An antibody against a bifunctional nuclease family protein

Let us begin with a glutamate. It sits on a helix of our target, a bifunctional nuclease family protein from an Elusimicrobiota bacterium, next to a histidine and within reach of two heavy-chain loops of an antibody Fv. Every structure and binding effect here is a computed prediction, with no experimental measurement behind it.

Here is the target: MKEILVKIYSIASSLTESIIFLDEVDGIRILPIWIGPFEAQSIAIKMSGYVSPRPMTHDLLYRVIRDIGARVTKVLISGISENTYFSKIYISYNDNKTIEIDSRPSDAIALSVRSGSPIYISEDVFEHSQVLAKPISDEEIKTFKEKLKNLTPKDIIGDNPPKKEKEGKDEQETDN

Here is the starting antibody: VH: EVQLQQSGPELVKPGASVKMSCKASGYTFTDYSIHWVKQKPGQGLEWIGYIFPGNGITKYNEKFKGKATLTSDKSSSTAYMELSSLTSEDSAVYYCARSSYLDYWGQGTLVTVSA VL: DIVMTQSPATLSVTPGDRVSLSCRASQSSFLPVHWYRQKSHESPRLLIKYNRALESGIPSRFSGSGSGSDFTLSINSVEPEDVGVYYCQNKYGGKLTFGSGTKLEIK

Folding the sequences together gives this model.
Amino acid sequence: MKEILVKIYSIASSLTESIIFLDEVDGIRILPIWIGPFEAQSIAIKMSGYVSPRPMTHDLLYRVIRDIGARVTKVLISGISENTYFSKIYISYNDNKTIEIDSRPSDAIALSVRSGSPIYISEDVFEHSQVLAKPISDEEIKTFKEKLKNLTPKDIIGDNPPKKEKEGKDEQETDN
Amino acid sequence: EVQLQQSGPELVKPGASVKMSCKASGYTFTDYSIHWVKQKPGQGLEWIGYIFPGNGITKYNEKFKGKATLTSDKSSSTAYMELSSLTSEDSAVYYCARSSYLDYWGQGTLVTVSA
Amino acid sequence: DIVMTQSPATLSVTPGDRVSLSCRASQSSFLPVHWYRQKSHESPRLLIKYNRALESGIPSRFSGSGSGSDFTLSINSVEPEDVGVYYCQNKYGGKLTFGSGTKLEIK
Repeated sequence: MKEILVKIYSIASSLTESIIFLDEVDGIRILPIWIGPFEAQSIAIKMSGYVSPRPMTHDLLYRVIRDIGARVTKVLISGISENTYFSKIYISYNDNKTIEIDSRPSDAIALSVRSGSPIYISEDVFEHSQVLAKPISDEEIKTFKEKLKNLTPKDIIGDNPPKKEKEGKDEQETDN
Repeated sequence: EVQLQQSGPELVKPGASVKMSCKASGYTFTDYSIHWVKQKPGQGLEWIGYIFPGNGITKYNEKFKGKATLTSDKSSSTAYMELSSLTSEDSAVYYCARSSYLDYWGQGTLVTVSA
Repeated sequence: DIVMTQSPATLSVTPGDRVSLSCRASQSSFLPVHWYRQKSHESPRLLIKYNRALESGIPSRFSGSGSGSDFTLSINSVEPEDVGVYYCQNKYGGKLTFGSGTKLEIK
């Protein structure tokens, strides 16, 4: 399966939902993926250059891999099934031995930004997803970023719509 | 070289059914969707539906539910469309095309429904 | 459902002219548009995907632009071989919708 090199274009967040936008490096496609707000914050903090005084969870995960003598070689968003994206973290150790670790895209990307490893998307993932076109002018980029700030799940509808978070479940648990 | 080769023209009577084929070559058949498109003489393009041969999933334009049936055969790398209960409104050229942005097209199958 | 409206229906030009073909979606969205040309007695051919990406083998005189609900296909200097019908298409909820087409003719 053809693997497409991507980079993080942007992260858009609301109170309960976050979207990461992955940009095809040598092309014009953008893949939006819904991720958890904590994982989105973890990615955004690392990308901002902030160095926390104590390692956060994803910092600790990277340190464990590094300190046992292993290296993250790449991250692959490898599949989509029933509105769920699957990814793999590729780790090399002991002179050219490699393992693949199943992961959520959000955790794999959080590790990628810390390790500097490349992010890939399988071509069939693009085929089965709702794909956006990359803006190219400064004016288009500005308009696109403004629209991203106001996105809701209904603004991105495709073959594999994102899973909705359930809210209000706990608000009905009041004792009487 | 990616190619989609469609079956030859069909002359059929009202009320009959017709089944046409689209044979794919030059790529991994199970990795891409096959879309079907109708074009009446001198008119525009109308999307019928798709099949994804890798898992057999289909989706149809509501206008063609009950009219068109999409199938595929992995072993021959061939997609099929069957049109049922034919009327003169079904007289058209029918194309198959690969993927959702339709990067490769077959040559078309002419269906003529004549009393 | 999204309706794709193309204008003009017919465009008559002289070789060398710069032309622009319009495609308008009934809803503003992030959803991209693809463009096809169909020459007489031939299958449609993909020209531009995702608003502006030129397909391999398509001359550089073709370009695409637009976003939201308004999209344009431009031909910088029309050649006689560019005669045909041009269609825009988008994908929404897994369903494909074509525009009504613009016929390009040479005077």

Antibody residues carry H: or L: for heavy or light chain, and target residues have no prefix. Numbering runs sequentially along each chain, so our glutamate is E127. Each trial modifies the running best, initially this starting design.

We first try H:F52L, L:Y50H and L:N51K, which appear to impair binding severely. In the starting design, H:F52 rests against H128, L:Y50 lies on I28, R29 and V131, and L:N51 grazes A133. Shrinking both aromatic residues may cost surface contact, but the variant cannot be placed reliably, so its new contacts are unknown.

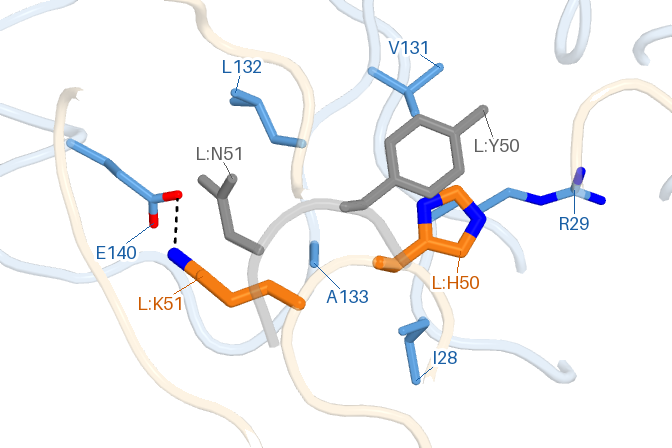
L:Y50H and L:N51K near I28, R29, V131 and A133, with old side chains gray, new ones orange and target residues blue. These views use one predicted model apiece and draw its polar contacts as dashes; the text follows the consensus of the predictions, so the two can differ.

For H:D31V, L:F30V and L:Y50D, the computed call is much worse, again without a trustworthy pose. H:D31 originally touches M1, while L:F30, in the first light-chain loop, covers L132, F144, K147 and L151. Valine probably reaches less of that largely oily patch, and aspartate seems a poor partner for I28 and V131.

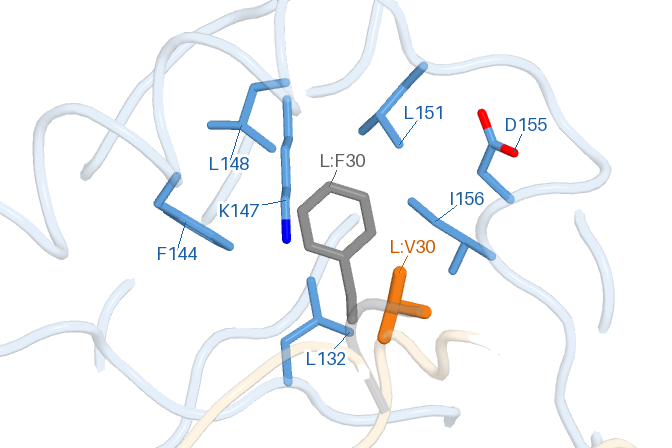
L:F30V, laid onto the earlier pose, near L132, F144, K147 and L151.

Given H:S33D, L:F30D and L:K91Q, the antibody will likely bind far less well. H:S33 hydrogen-bonds to E127, and L:K91 forms a salt bridge with D159. Glutamine cannot supply that charge, and L:D30 trades a ring for an acid. With no dependable structure, we cannot apportion the loss.

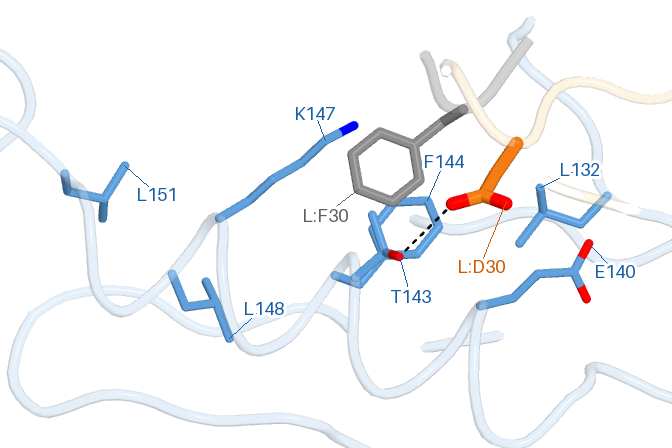
L:F30D near L132, F144, K147 and L151.

H:F52Y with L:K95R appears strongly detrimental to predicted binding. One adds a hydroxyl to the ring beside H128, and the other changes a residue with no stable target contact. The pose becomes uncertain, and the old contacts do not explain why.

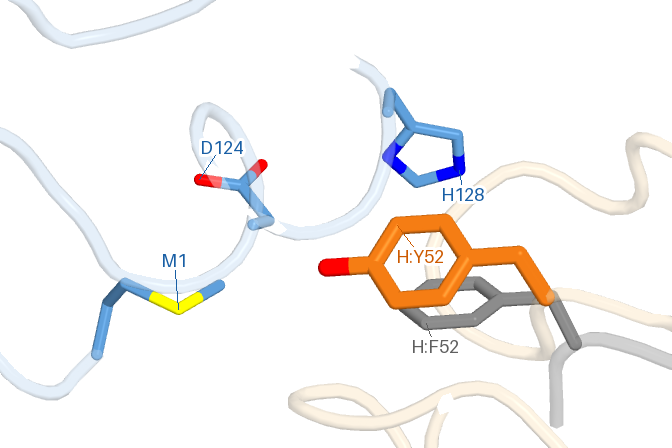
H:F52Y near M1, D124 and H128.

H:Y50P, H:Y101F and L:R52L appear to weaken binding greatly, leaving the complex poorly defined. The two tyrosines only brush D159 and E123, respectively. L:R52 does more, hydrogen-bonding to the K134 backbone and lying along P135 and I136. A leucine side chain cannot donate that bond, and proline may distort the heavy-chain loop.

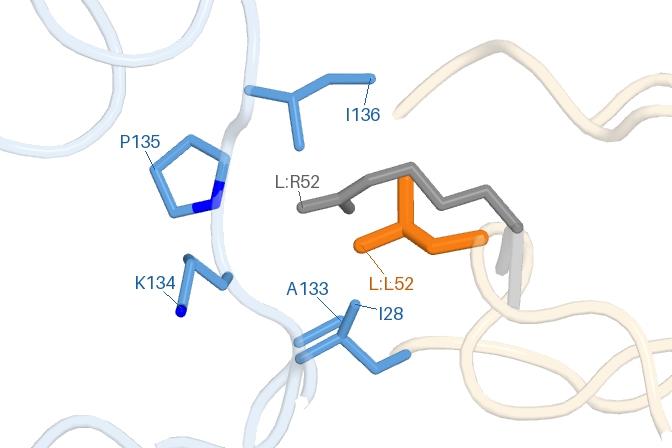
L:R52L, laid onto the earlier pose, near K134, P135 and I136.

The prediction for H:S100R with L:Y50I is far worse, with no reliable pose. H:S100, in the third heavy-chain loop, bonds to E127 through its backbone. Arginine sounds attractive beside a glutamate, but its bulk may disturb that close approach. Isoleucine, meanwhile, lacks tyrosine's flat face for I28, R29 and V131.

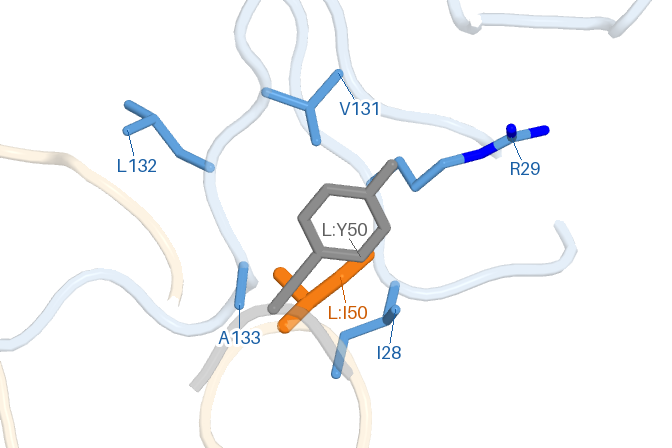
L:Y50I near I28, R29 and V131.

With H:Y50M, H:F52V and L:G94D, the antibody will likely bind much more weakly. No convincing complex emerges. The second heavy-chain loop gives up rings near D159 and H128, and an acid replaces a glycine that grazes D159, plausibly adding repulsion.

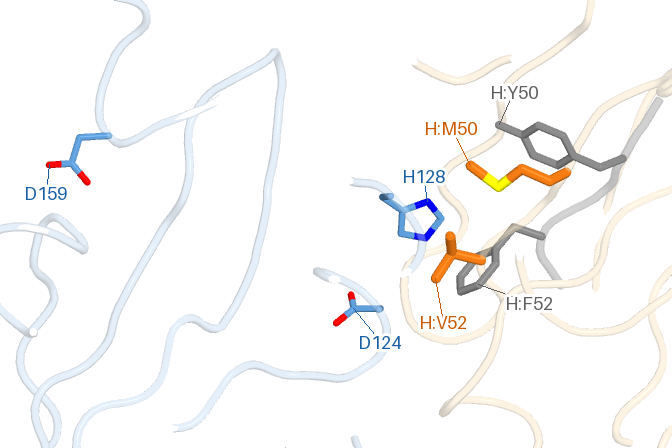
H:F52V and H:Y50M near D124, H128 and D159.

H:D31V, H:S100I and L:N51G look very harmful to modelled binding, and the placement is again unresolved. They alter the contacts with M1, E127 and A133, respectively. Branched isoleucine could crowd the backbone bond to E127, though any of the replacements may contribute.

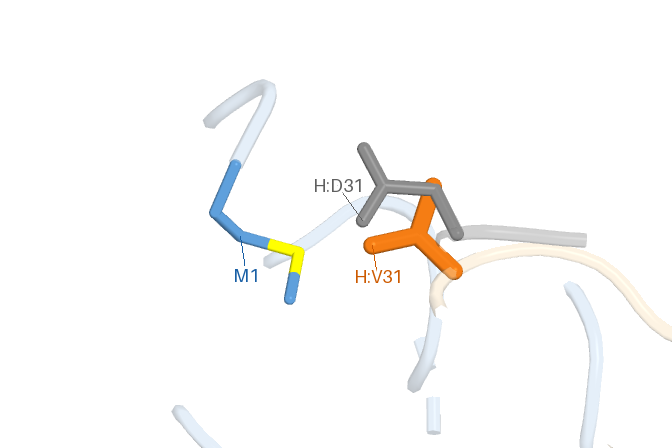
H:D31V beside M1.

L:Y50I with L:K91R appears to reduce binding sharply. Arginine keeps the positive charge facing D159 in a different shape, yet no credible pose results. Since L:Y50I also featured in an earlier loss, we cannot conclude that arginine itself is unwelcome.

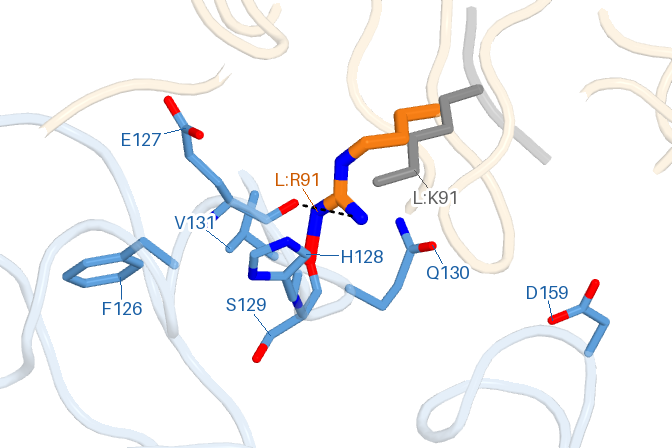
L:K91R near E127, Q130 and D159.

For H:D31I, H:Y50H and L:K91E, the computed verdict is much worse, without a settled pose. The heavy-chain replacements alter packing on M1 and a glancing contact with D159. The charge reversal is the clearest suspect, since it would turn the salt bridge to D159 into repulsion.

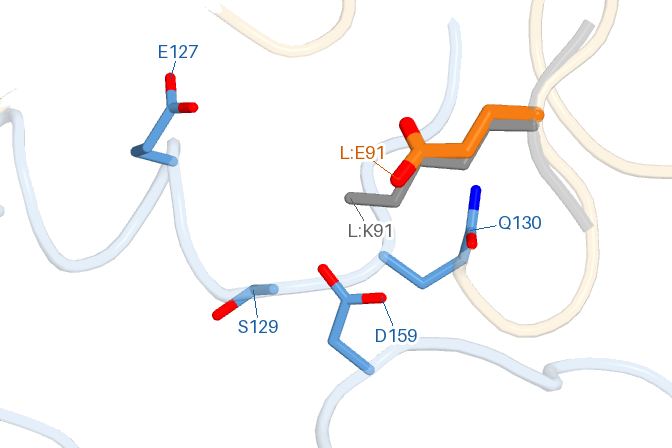
L:K91E, laid onto the earlier pose, near E127, Q130 and D159.

If we introduce H:Y101F and L:K91I, binding will likely fall steeply. The first removes a hydroxyl from a residue skimming E123, and the second leaves D159 without its lysine. That lost charge is a plausible cause, although the new geometry is undetermined.

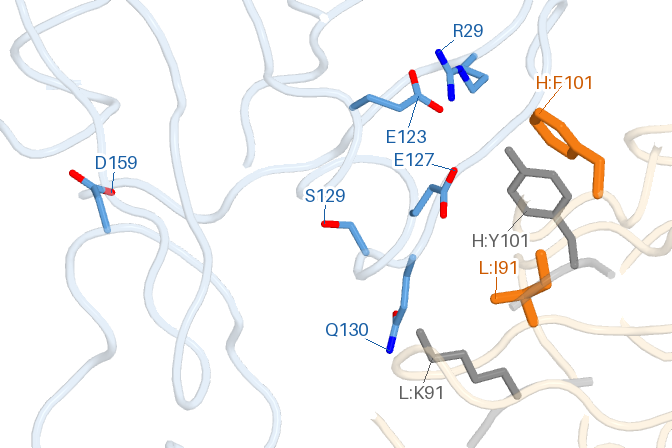
L:K91I and H:Y101F near E123, E127 and D159.

H:F52L, L:L31W and L:R52P appear highly unfavorable for predicted binding. They remove the ring at H128, enlarge the residue against Q130 and take away the arginine bonded to K134. Crowding or lost contacts could be responsible, but no firm pose tells us which. The starting design remains the running best.

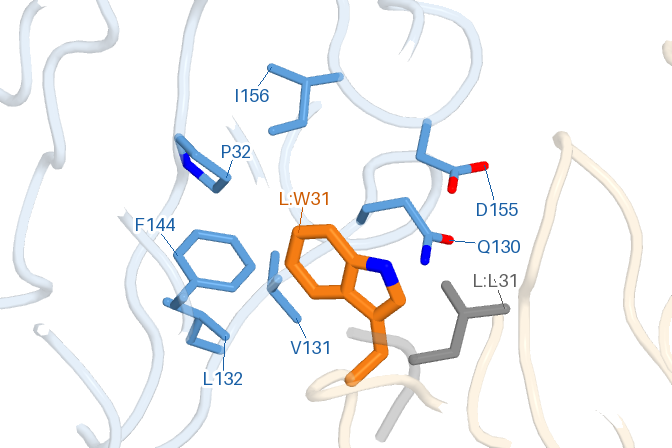
L:L31W near Q130, V131 and L132.

H:S33D with L:S29M appears to improve binding greatly, and both carry forward in the new running best. H:D33 trades serine's bond to E127 for a hydrogen bond to H128, despite sitting near the like charges of E127 and D159. L:M29 just reaches K147, where serine had no lasting contact.

Around them, H:S100 gains another hydrogen bond to E127, H:Y50 settles against D159, and H:K59 bonds to the D159 backbone. This richer network may outweigh the repulsion, though neither replacement is tested alone. Notice that H:S33D earlier lost alongside L:F30D and L:K91Q, which points to those partners as the likelier problem.

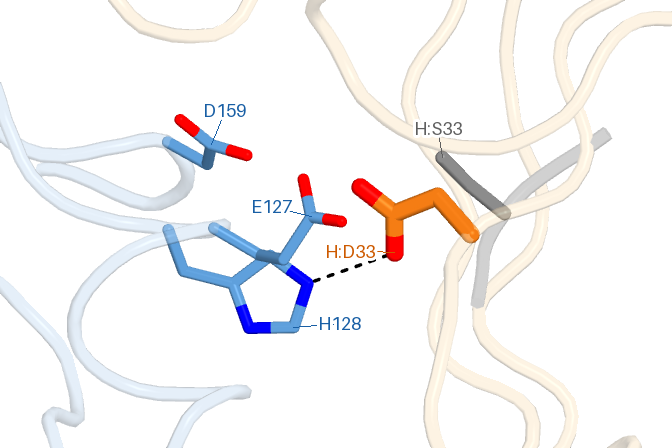
H:S33D near E127, H128 and D159.

The computed call on H:F52Y, L:L31V and L:Y92K is better, and all three join the running best. H:Y52 keeps a ring on H128 but no longer packs against D124, as phenylalanine did in the preceding design. L:V31 loosens its contact with Q130, and L:K92 still grazes Q130 but no longer D155.

Elsewhere, L:R52 shifts from P135 to I136, while H:K59 loses packing on D159 and L:Y50 on A133. These contacts do not readily explain the gain. H:F52Y has now featured in a loss and a win, so its company seems to matter.

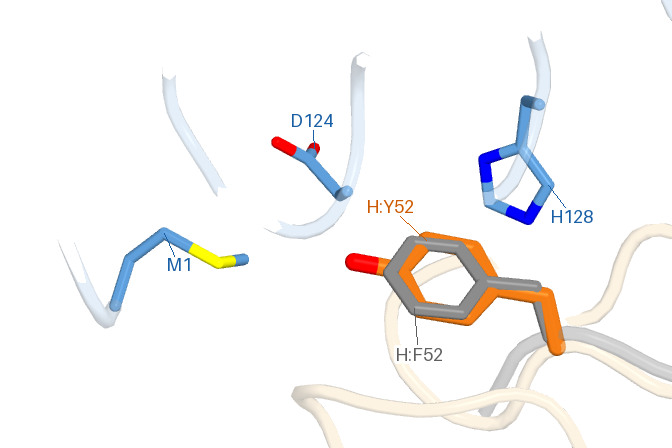
H:F52Y near M1, D124 and H128.

Given H:D33K and L:F30E, the antibody will likely bind far more poorly, and the pose is lost. Lysine might seem suited to E127 and D159, but it replaces the aspartate bonded to H128. Glutamate might pair with K147, but it sacrifices the ring on F144. Either loss could outweigh the more complementary charges.

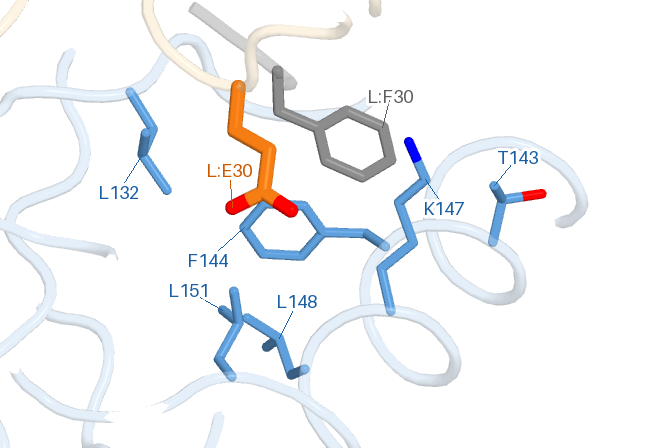
L:F30E, laid onto the earlier pose, near F144 and K147.

H:Y101S, L:F30L and L:R52S appear very damaging to predicted binding. H:S101 loses the tyrosine's light contacts with R29 and E123. L:L30 keeps F144 but exchanges K147 for E140. L:S52 merely brushes K134, giving up the backbone bond and the packing on I28 and I136.

The antibody shifts, and although L:K91 gains a bond to the S129 backbone and H:D33 escapes the charge of D159, H:Y50 loses its hydrogen bond and packing there. The smaller side chains seem unable to hold the earlier arrangement.

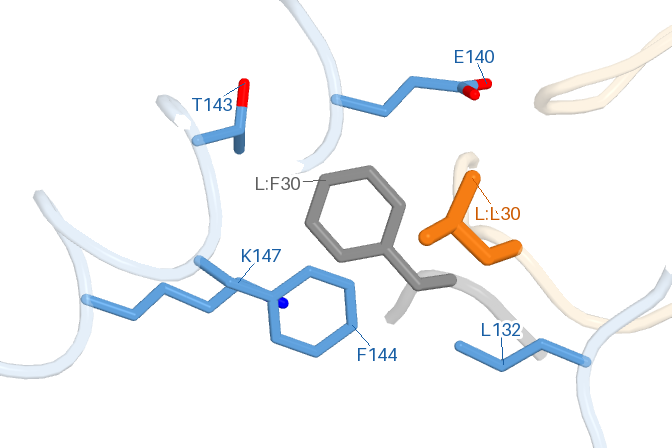
L:F30L near E140, F144 and K147.

The best design overall therefore carries H:S33D, H:F52Y, L:S29M, L:L31V and L:Y92K. It has a confidently modelled interface and is predicted to bind far better than the start.

Here is its sequence: VH: EVQLQQSGPELVKPGASVKMSCKASGYTFTDYDIHWVKQKPGQGLEWIGYIYPGNGITKYNEKFKGKATLTSDKSSSTAYMELSSLTSEDSAVYYCARSSYLDYWGQGTLVTVSA VL: DIVMTQSPATLSVTPGDRVSLSCRASQSMFVPVHWYRQKSHESPRLLIKYNRALESGIPSRFSGSGSGSDFTLSINSVEPEDVGVYYCQNKKGGKLTFGSGTKLEIK

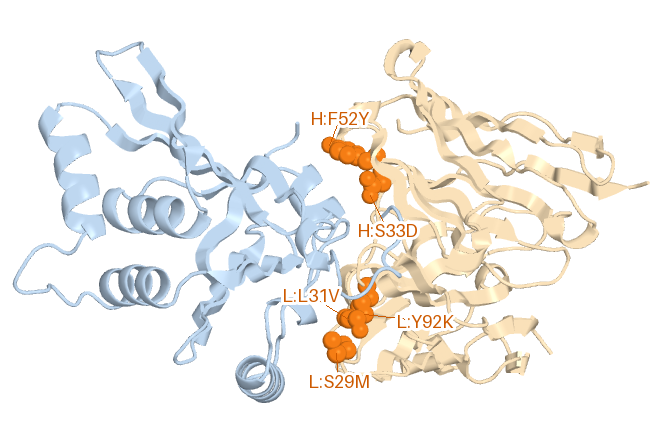
The whole final complex, with the target pale blue, the antibody pale orange and side chains that differ from the start as orange spheres.

So what does this target want? Around E127, H128 and D159, the predictions favor a hydrogen-bond network: a small serine at H:100, aspartate at H:33, tyrosine at H:50 and lysine at H:59, with an aromatic ring at H:52 against H128. They also favor L:K91, which pairs with D159 and bonds to the E127 backbone.

On the oilier surfaces, they favor broad or long side chains: L:F30 on F144 and K147, L:Y50 on I28, R29 and V131, and L:R52 on I28 and I136 while it bonds to the K134 backbone. They disfavor shrinking these residues, putting acids at L:30 or L:50, enlarging H:100 or removing the positive charge at L:91. Because the replacements always come in groups, each preference remains an inference.